# Recognition of a Bacterial Globin Surface by a Nanobody: A Case Study

The target was a globin domain-containing protein from Pseudoalteromonas, a member of the mostly helical globin family. The sequence shown may be one domain of a longer protein.

Target sequence: MSLSTAQKRLLQQNIKHLKPNFHQFTLQFHTLANKHSLHMTLPSQESINRRSYLLFCALNKVVMHLDDLKQVTPFIEYLANNLSFLNVTSQDIDNLTNAFMKTVESMQEPMSEQLKDAWQLATRLFANIVKCYLFSYSNVIPLQDNFAVRRTS

The site lay mainly on helical surface, with nearby loops at its edges. Its center combined nonpolar and aromatic side chains, Ile129, Cys132, Tyr133 and Phe135, with the polar residues Asn128, Lys131 and Ser136. Ser90 lay to one side.

The binder was a nanobody, a single antibody domain that recognizes its target largely through three loops, CDR1 to CDR3.

Starting design: QVQLVESGGGLVQPGGSLRLSCAASGFTSDAIIIGWYRQAPGKQRELVARFIAGVIKEYADSVKGRFTISGDNAKNTVYLQMNSLKPEDTAVYYCNAKEYPSTSGRGADEYWGQGTQVTVSS

Backbone model:
Amino acid sequence: MSLSTAQKRLLQQNIKHLKPNFHQFTLQFHTLANKHSLHMTLPSQESINRRSYLLFCALNKVVMHLDDLKQVTPFIEYLANNLSFLNVTSQDIDNLTNAFMKTVESMQEPMSEQLKDAWQLATRLFANIVKCYLFSYSNVIPLQDNFAVRRTS
Amino acid sequence: QVQLVESGGGLVQPGGSLRLSCAASGFTSDAIIIGWYRQAPGKQRELVARFIAGVIKEYADSVKGRFTISGDNAKNTVYLQMNSLKPEDTAVYYCNAKEYPSTSGRGADEYWGQGTQVTVSS
Repeated sequence: MSLSTAQKRLLQQNIKHLKPNFHQFTLQFHTLANKHSLHMTLPSQESINRRSYLLFCALNKVVMHLDDLKQVTPFIEYLANNLSFLNVTSQDIDNLTNAFMKTVESMQEPMSEQLKDAWQLATRLFANIVKCYLFSYSNVIPLQDNFAVRRTS
Repeated sequence: QVQLVESGGGLVQPGGSLRLSCAASGFTSDAIIIGWYRQAPGKQRELVARFIAGVIKEYADSVKGRFTISGDNAKNTVYLQMNSLKPEDTAVYYCNAKEYPSTSGRGADEYWGQGTQVTVSS
């Protein structure tokens, strides 16, 4: 199952609308994620909000590379490695994915069916990739942060 | 119950082509890596190509540009198109699947097919 060219274009256009209010996006995401009975320890709302610019840049990088997700593999590995420290389960990833989708919907007027389908497919594909990487690294405990920080211009 | 059924092996001349199929059934997760390994006589089994979550494709350096992995999600089938075959490609080719997470909650449940012989000789 893969995204169509039209779906990729819709997502790439839509991500621009999320940028001006991305601080509010991260706050809403944390609120909705916290409504689930997560097994993992969810980082604090303050911690997530402080990183909202970096989180937008990461999301935007993934959305802009939908033609070749292998280009964002280092980010996926970094994310999976950090999630392993939080005792993340497969169900936690599903619940976080659902919280993400509800956040996208809540931050916009009712989405067209095509845009909603595009986001649902993209988030499902990304979640499955994260699961593959996360559970492949299950016994590794990093002593240091391995994330390569990228500055935006 | 997960089952992997390979087909498409055979004898072919150097420069020829074969297409291997792996029909998979019985998965309960969408977080699956399906791929091809091969084992030549006297050698260890090695990764040839894999298809991560139906999206990311990875290849061994020795087959890049000659082999293509693809999938049909409607049939849970993974294909290996092998072009420009060389005598060095002679091996038993095995379909492998890793389903995440394992039933124990960490790592993967791993499955192997029975293998299909590919022989490249003049």

Both chains are numbered sequentially as shown. In the starting model, the binder's Ala31 and Ile33 (CDR1) met target Lys131 and Cys132. Ile52, Ala53, Val55 and Ile56 (CDR2) covered target Asn128, Ile129, Cys132 and Tyr133, while Tyr100 and Pro101 (CDR3) reached Ser90, Cys132, Phe135 and Ser136. All structures and all changes in binding described here were computed, not measured.

## 1. I56T

The first mutant replaced Ile56 in CDR2 with threonine, and the substitution was predicted to impair binding severely. Ile56 had rested against target Ile129, one nonpolar side chain against another. With Thr56, the model no longer settled on a reliable placement. Threonine is smaller and more polar, which probably suited this greasy contact poorly. The starting design remained the working design.

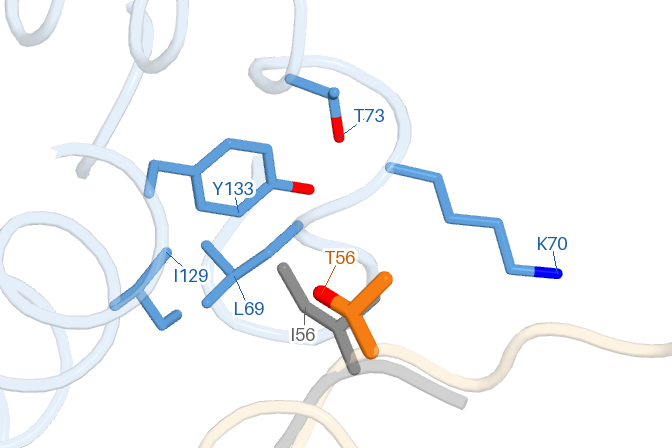
Close-up of I56T, with the old side chain in gray, the new one in orange and target residues, including Ile129 and Tyr133, in blue. Here and below, any dashes link polar atoms that lie close in one sampled model; some don't hold up in repeat predictions, and the text doesn't count them.

## 2. R106Y

In CDR3, Arg106 became tyrosine, and predicted binding was essentially unchanged. The arginine had only grazed target Ser138; the tyrosine grazed Ser138 and Asn139. Elsewhere, the binder's Ile56 gained contact with target Thr73. Exchanging one marginal contact for another plausibly offered little to gain or lose. The substitution was not carried forward.

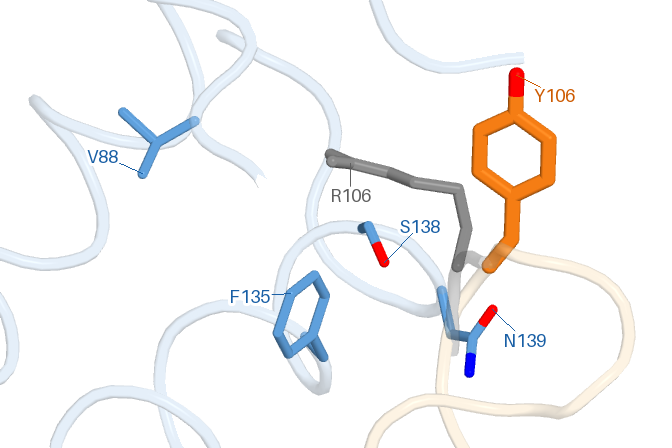
Close-up of R106Y near target residues Val88, Phe135, Ser138 and Asn139.

## 3. R50K

Arg50, in CDR2, was replaced by lysine, and the calculation favored the mutant. Neither side chain held a steady contact with the target, and both carry a positive charge. The modelled pose shifted, however, and the binder's Ile56 now also touched target Leu69. That extra nonpolar contact may have helped, but the contacts do not firmly explain the gain. R50K entered the working design.

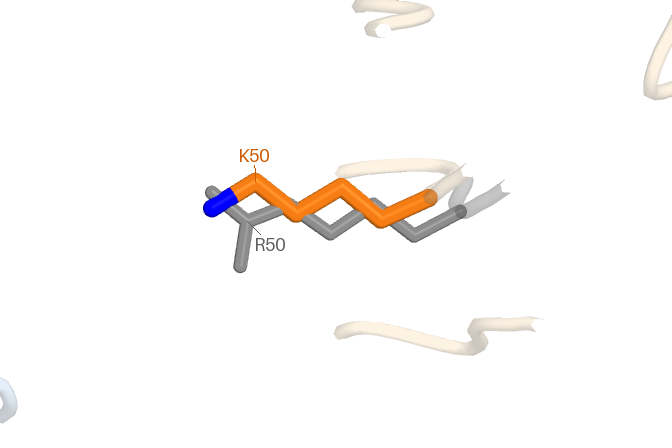
Close-up of R50K, where no target residue is close enough to be drawn.

## 4. S104L

Ser104, in CDR3, was changed to leucine, and predicted binding was weaker. Neither residue had a steady target contact, although the pose moved. A larger nonpolar side chain without a partner on the target may simply have been a poor use of the position. The working design kept Ser104.

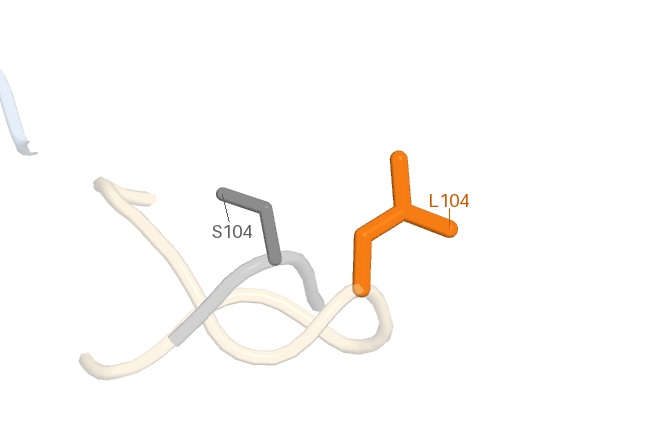
Close-up of S104L, where no target residue is close enough to be drawn.

## 5. I52D

At Ile52 in CDR2, aspartate was introduced, and the substitution was strongly disfavored by the calculation. The isoleucine had sat against target Cys132 and Tyr133; the aspartate mutant had no dependable modelled placement. A negative charge was probably ill suited to a spot where a nonpolar side chain had been in contact. Ile52 was retained.

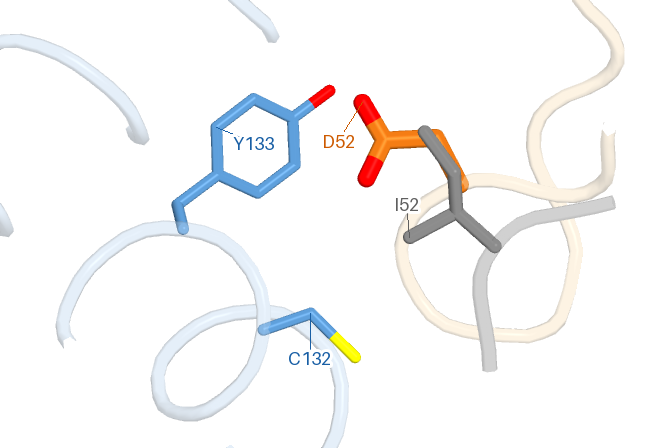
Close-up of I52D, laid onto the earlier design's pose, with target Cys132 and Tyr133.

## 6. I52R

The same isoleucine was next replaced by arginine, and affinity was again expected to fall sharply. Contact with target Cys132 and Tyr133 was once more replaced by an unreliable pose. Since the opposite charge had also been strongly disfavored here, the likelier problem was charge itself rather than its sign. The working design still carried Ile52.

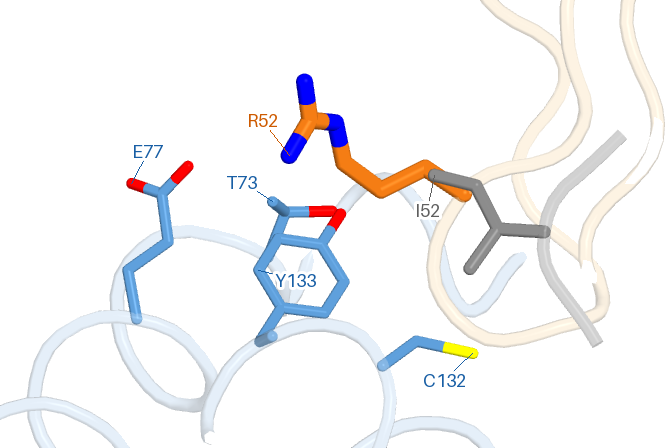
Close-up of I52R, laid onto the earlier design's pose, with target Thr73, Glu77, Cys132 and Tyr133.

## 7. A31G

Ala31, in CDR1, was trimmed to glycine, and binding was predicted to be greatly impaired. The alanine had touched target Lys131, whereas the glycine mutant gave no trustworthy placement. Glycine lacks the methyl group and makes a loop more flexible, and either could have contributed, though the size of the loss exceeds what one small contact readily explains. Ala31 stayed.

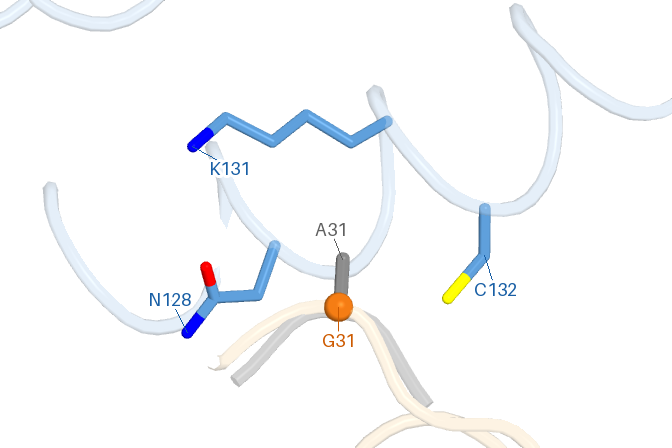
Close-up of A31G, laid onto the earlier design's pose, with target Asn128, Lys131 and Cys132.

## 8. D109Y

Asp109, late in CDR3, became tyrosine, and the substitution was predicted to improve binding. Neither side chain made a steady contact of its own, but the pose shifted. The binder's Asp30 reached target Met1, Ala31 reached Asn128 and Ile56 reached Thr73. In exchange, Pro101 lost its contacts with Ser90 and Phe135, and Gly107 lost a backbone hydrogen bond with Phe135. With gains and losses mixed, the contacts do not settle the cause. D109Y was carried forward.

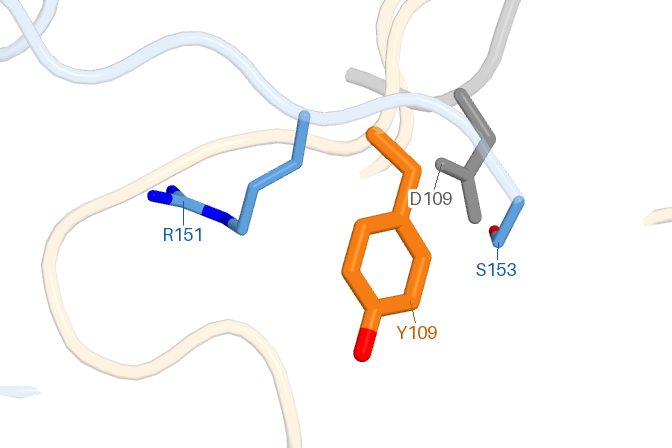
Close-up of D109Y near target residues Arg151 and Ser153.

## 9. Y109R

The new tyrosine was exchanged for arginine, and affinity was expected to be reduced. Arg109 made no steady contact either, and in the shifted pose the binder's Asp30 no longer touched target Met1. Arginine is also large, so bulk alone probably did not account for tyrosine's advantage. The working design kept Tyr109.

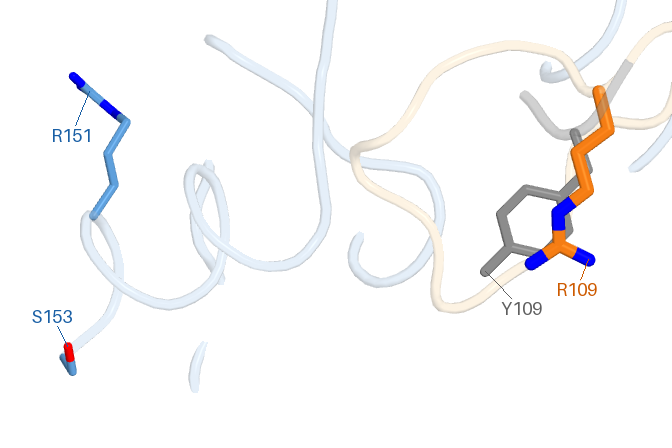
Close-up of Y109R near target residues Arg151 and Ser153.

## 10. G105P

Gly105, in CDR3, was replaced by proline, and predicted binding was reduced. Gly105 had shared a backbone-to-backbone hydrogen bond with target Ser90. Pro105 preserved it and added contact with Thr89, but the backbone hydrogen bond from the binder's Tyr100 to Ser90 disappeared. Proline's rigidity may have disturbed the neighboring loop. Gly105 was retained.

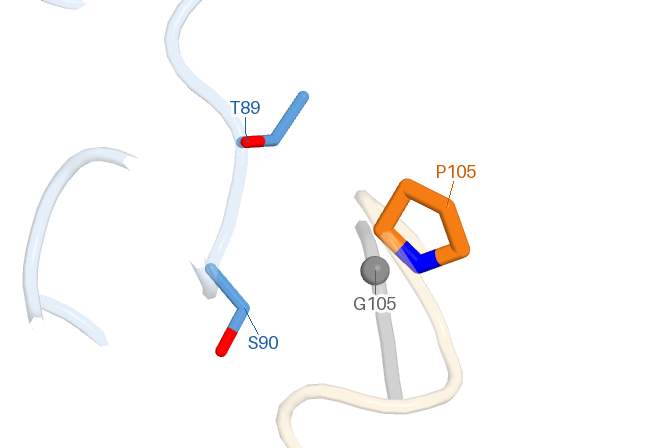
Close-up of G105P near target residues Thr89 and Ser90.

## 11. Y109E

Position 109 was tested again, this time with glutamate, and the calculation disfavored it strongly. Like tyrosine, Glu109 had no steady contact of its own. The pose shifted, though, costing the backbone hydrogen bond from the binder's Tyr100 to target Ser90 and the contact between Arg106 and Thr89. Aspartate, arginine and glutamate had now all fared worse than tyrosine, suggesting that a charged side chain was a poor fit here. Tyr109 remained.

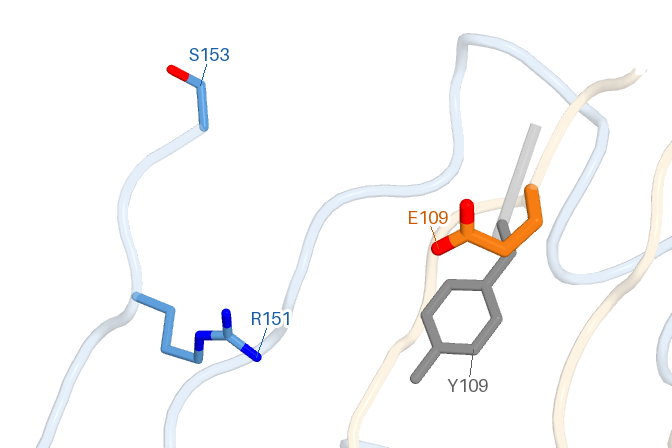
Close-up of Y109E near target residues Arg151 and Ser153.

## 12. Y100F

Tyr100, in CDR3, became phenylalanine, and predicted binding was stronger. The contacts were the same before and after: the aromatic ring lay against target Lys131, Cys132, Phe135 and Ser136, and the residue's backbone kept its hydrogen bond to Ser90. The substitution removes only a hydroxyl group, so the less polar ring may have suited this partly nonpolar surface better. Y100F joined the working design.

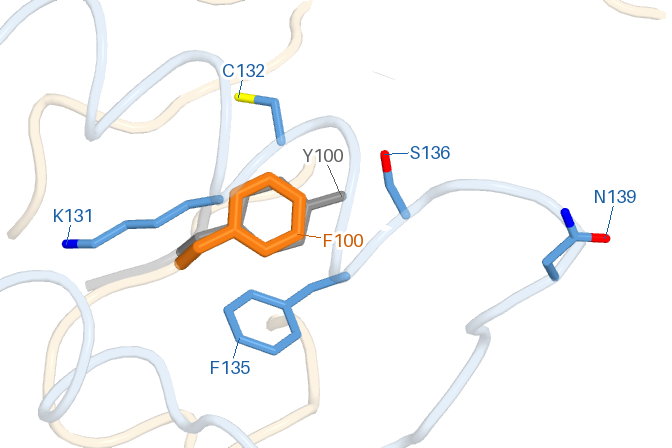
Close-up of Y100F with target Lys131, Cys132, Phe135, Ser136 and Asn139.

## 13. S104L

Leucine was tried again at position 104, now in the updated design, and predicted binding was unchanged. Ser104 had grazed target Ser90; Leu104 grazed Ile141 instead. In the shifted pose, the binder's Arg45 and Tyr94 gained contact with Phe147 and Ser102 gained a hydrogen bond to Ser90, while Phe100 and Pro101 lost their backbone hydrogen bonds to Ser90. These changes may have offset one another. Ser104 stayed.

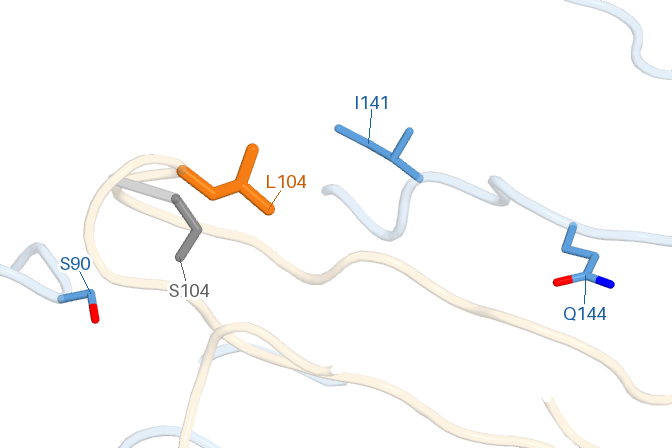
Close-up of S104L near target residues Ser90, Ile141 and Gln144.

## 14. I32L

Ile32, in CDR1, was replaced by leucine, with no real change in predicted binding. Both side chains only skimmed target Cys132. Nearby, the binder's Asp30 gained a hydrogen bond to Asn128, while Ala31 lost contact with Lys131. The two residues are similar in size and polarity, which fits the neutral result. Ile32 was kept.

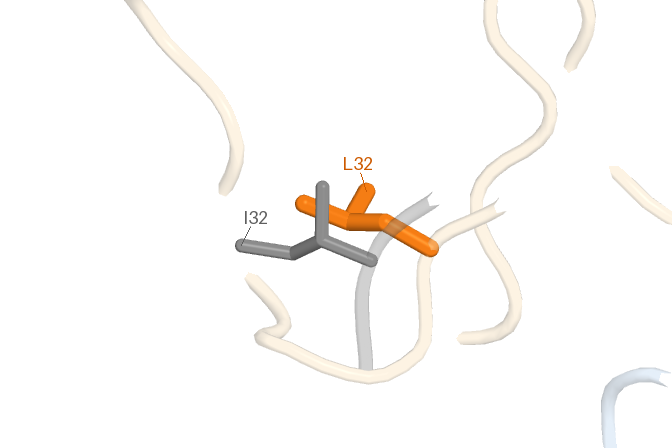
Close-up of I32L, where no target residue is close enough to be drawn.

## 15. T103H

Thr103, in CDR3, was changed to histidine, and predicted affinity held level. Neither side chain had a steady contact. Around them, the binder's Ala108 gained backbone hydrogen bonds with target Asn139 and Ile141, and Tyr109 met Ile141. Phe100 and Pro101 lost backbone hydrogen bonds to Ser90, and Ser102 lost contact with Gln91. Gains and losses may have balanced. Thr103 remained.

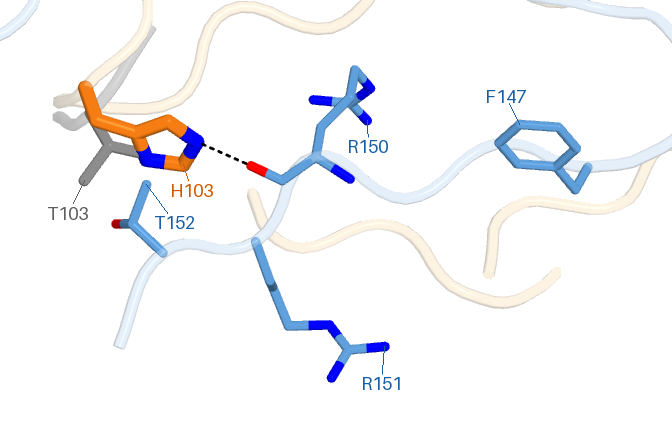
Close-up of T103H near target residues Phe147, Arg150, Arg151 and Thr152.

## The final design

The best design combined R50K, D109Y and Y100F, and its predicted binding was far stronger than that of the starting design.

Final design: QVQLVESGGGLVQPGGSLRLSCAASGFTSDAIIIGWYRQAPGKQRELVAKFIAGVIKEYADSVKGRFTISGDNAKNTVYLQMNSLKPEDTAVYYCNAKEFPSTSGRGAYEYWGQGTQVTVSS

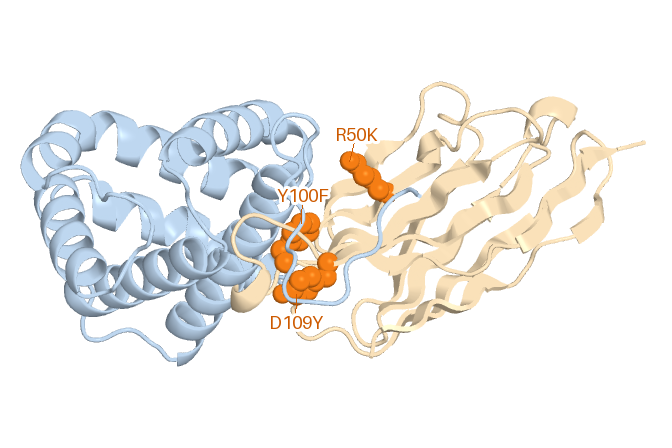
The whole final complex, with the target in pale blue, the binder in pale orange and the side chains that differ from the start as orange spheres.

## What this target wants from a binder

The predictions favor a nonpolar CDR2 face against the target's helical surface. Ile52 belonged against Cys132 and Tyr133, where either charge was strongly disfavored, and Ile56 belonged near Leu69 and Ile129, where threonine fared badly. In CDR1, position 31 called for alanine rather than glycine beside Asn128 and Lys131.

In CDR3, position 100 favored an aromatic ring, with phenylalanine ahead of tyrosine, against Lys131, Cys132, Phe135 and Ser136. Glycine was preferred to proline at 105, beside Ser90. At 109, tyrosine outperformed every charged residue tried; in the final model it touched Val149, though the reason for its advantage remains uncertain. So does the reason lysine surpassed arginine at 50.

Positions 32, 103 and 106 tolerated the single substitution tried at each, while leucine at 104 was harmful or neutral depending on the surrounding design. The final model also paired the binder's Asp30 with target Arg124 in a salt bridge, a sensible match of charges that no substitution tested. The predictions therefore favor preserving the nonpolar core, keeping charge out of positions 52 and 109, and treating contacts at the edges as less decisive.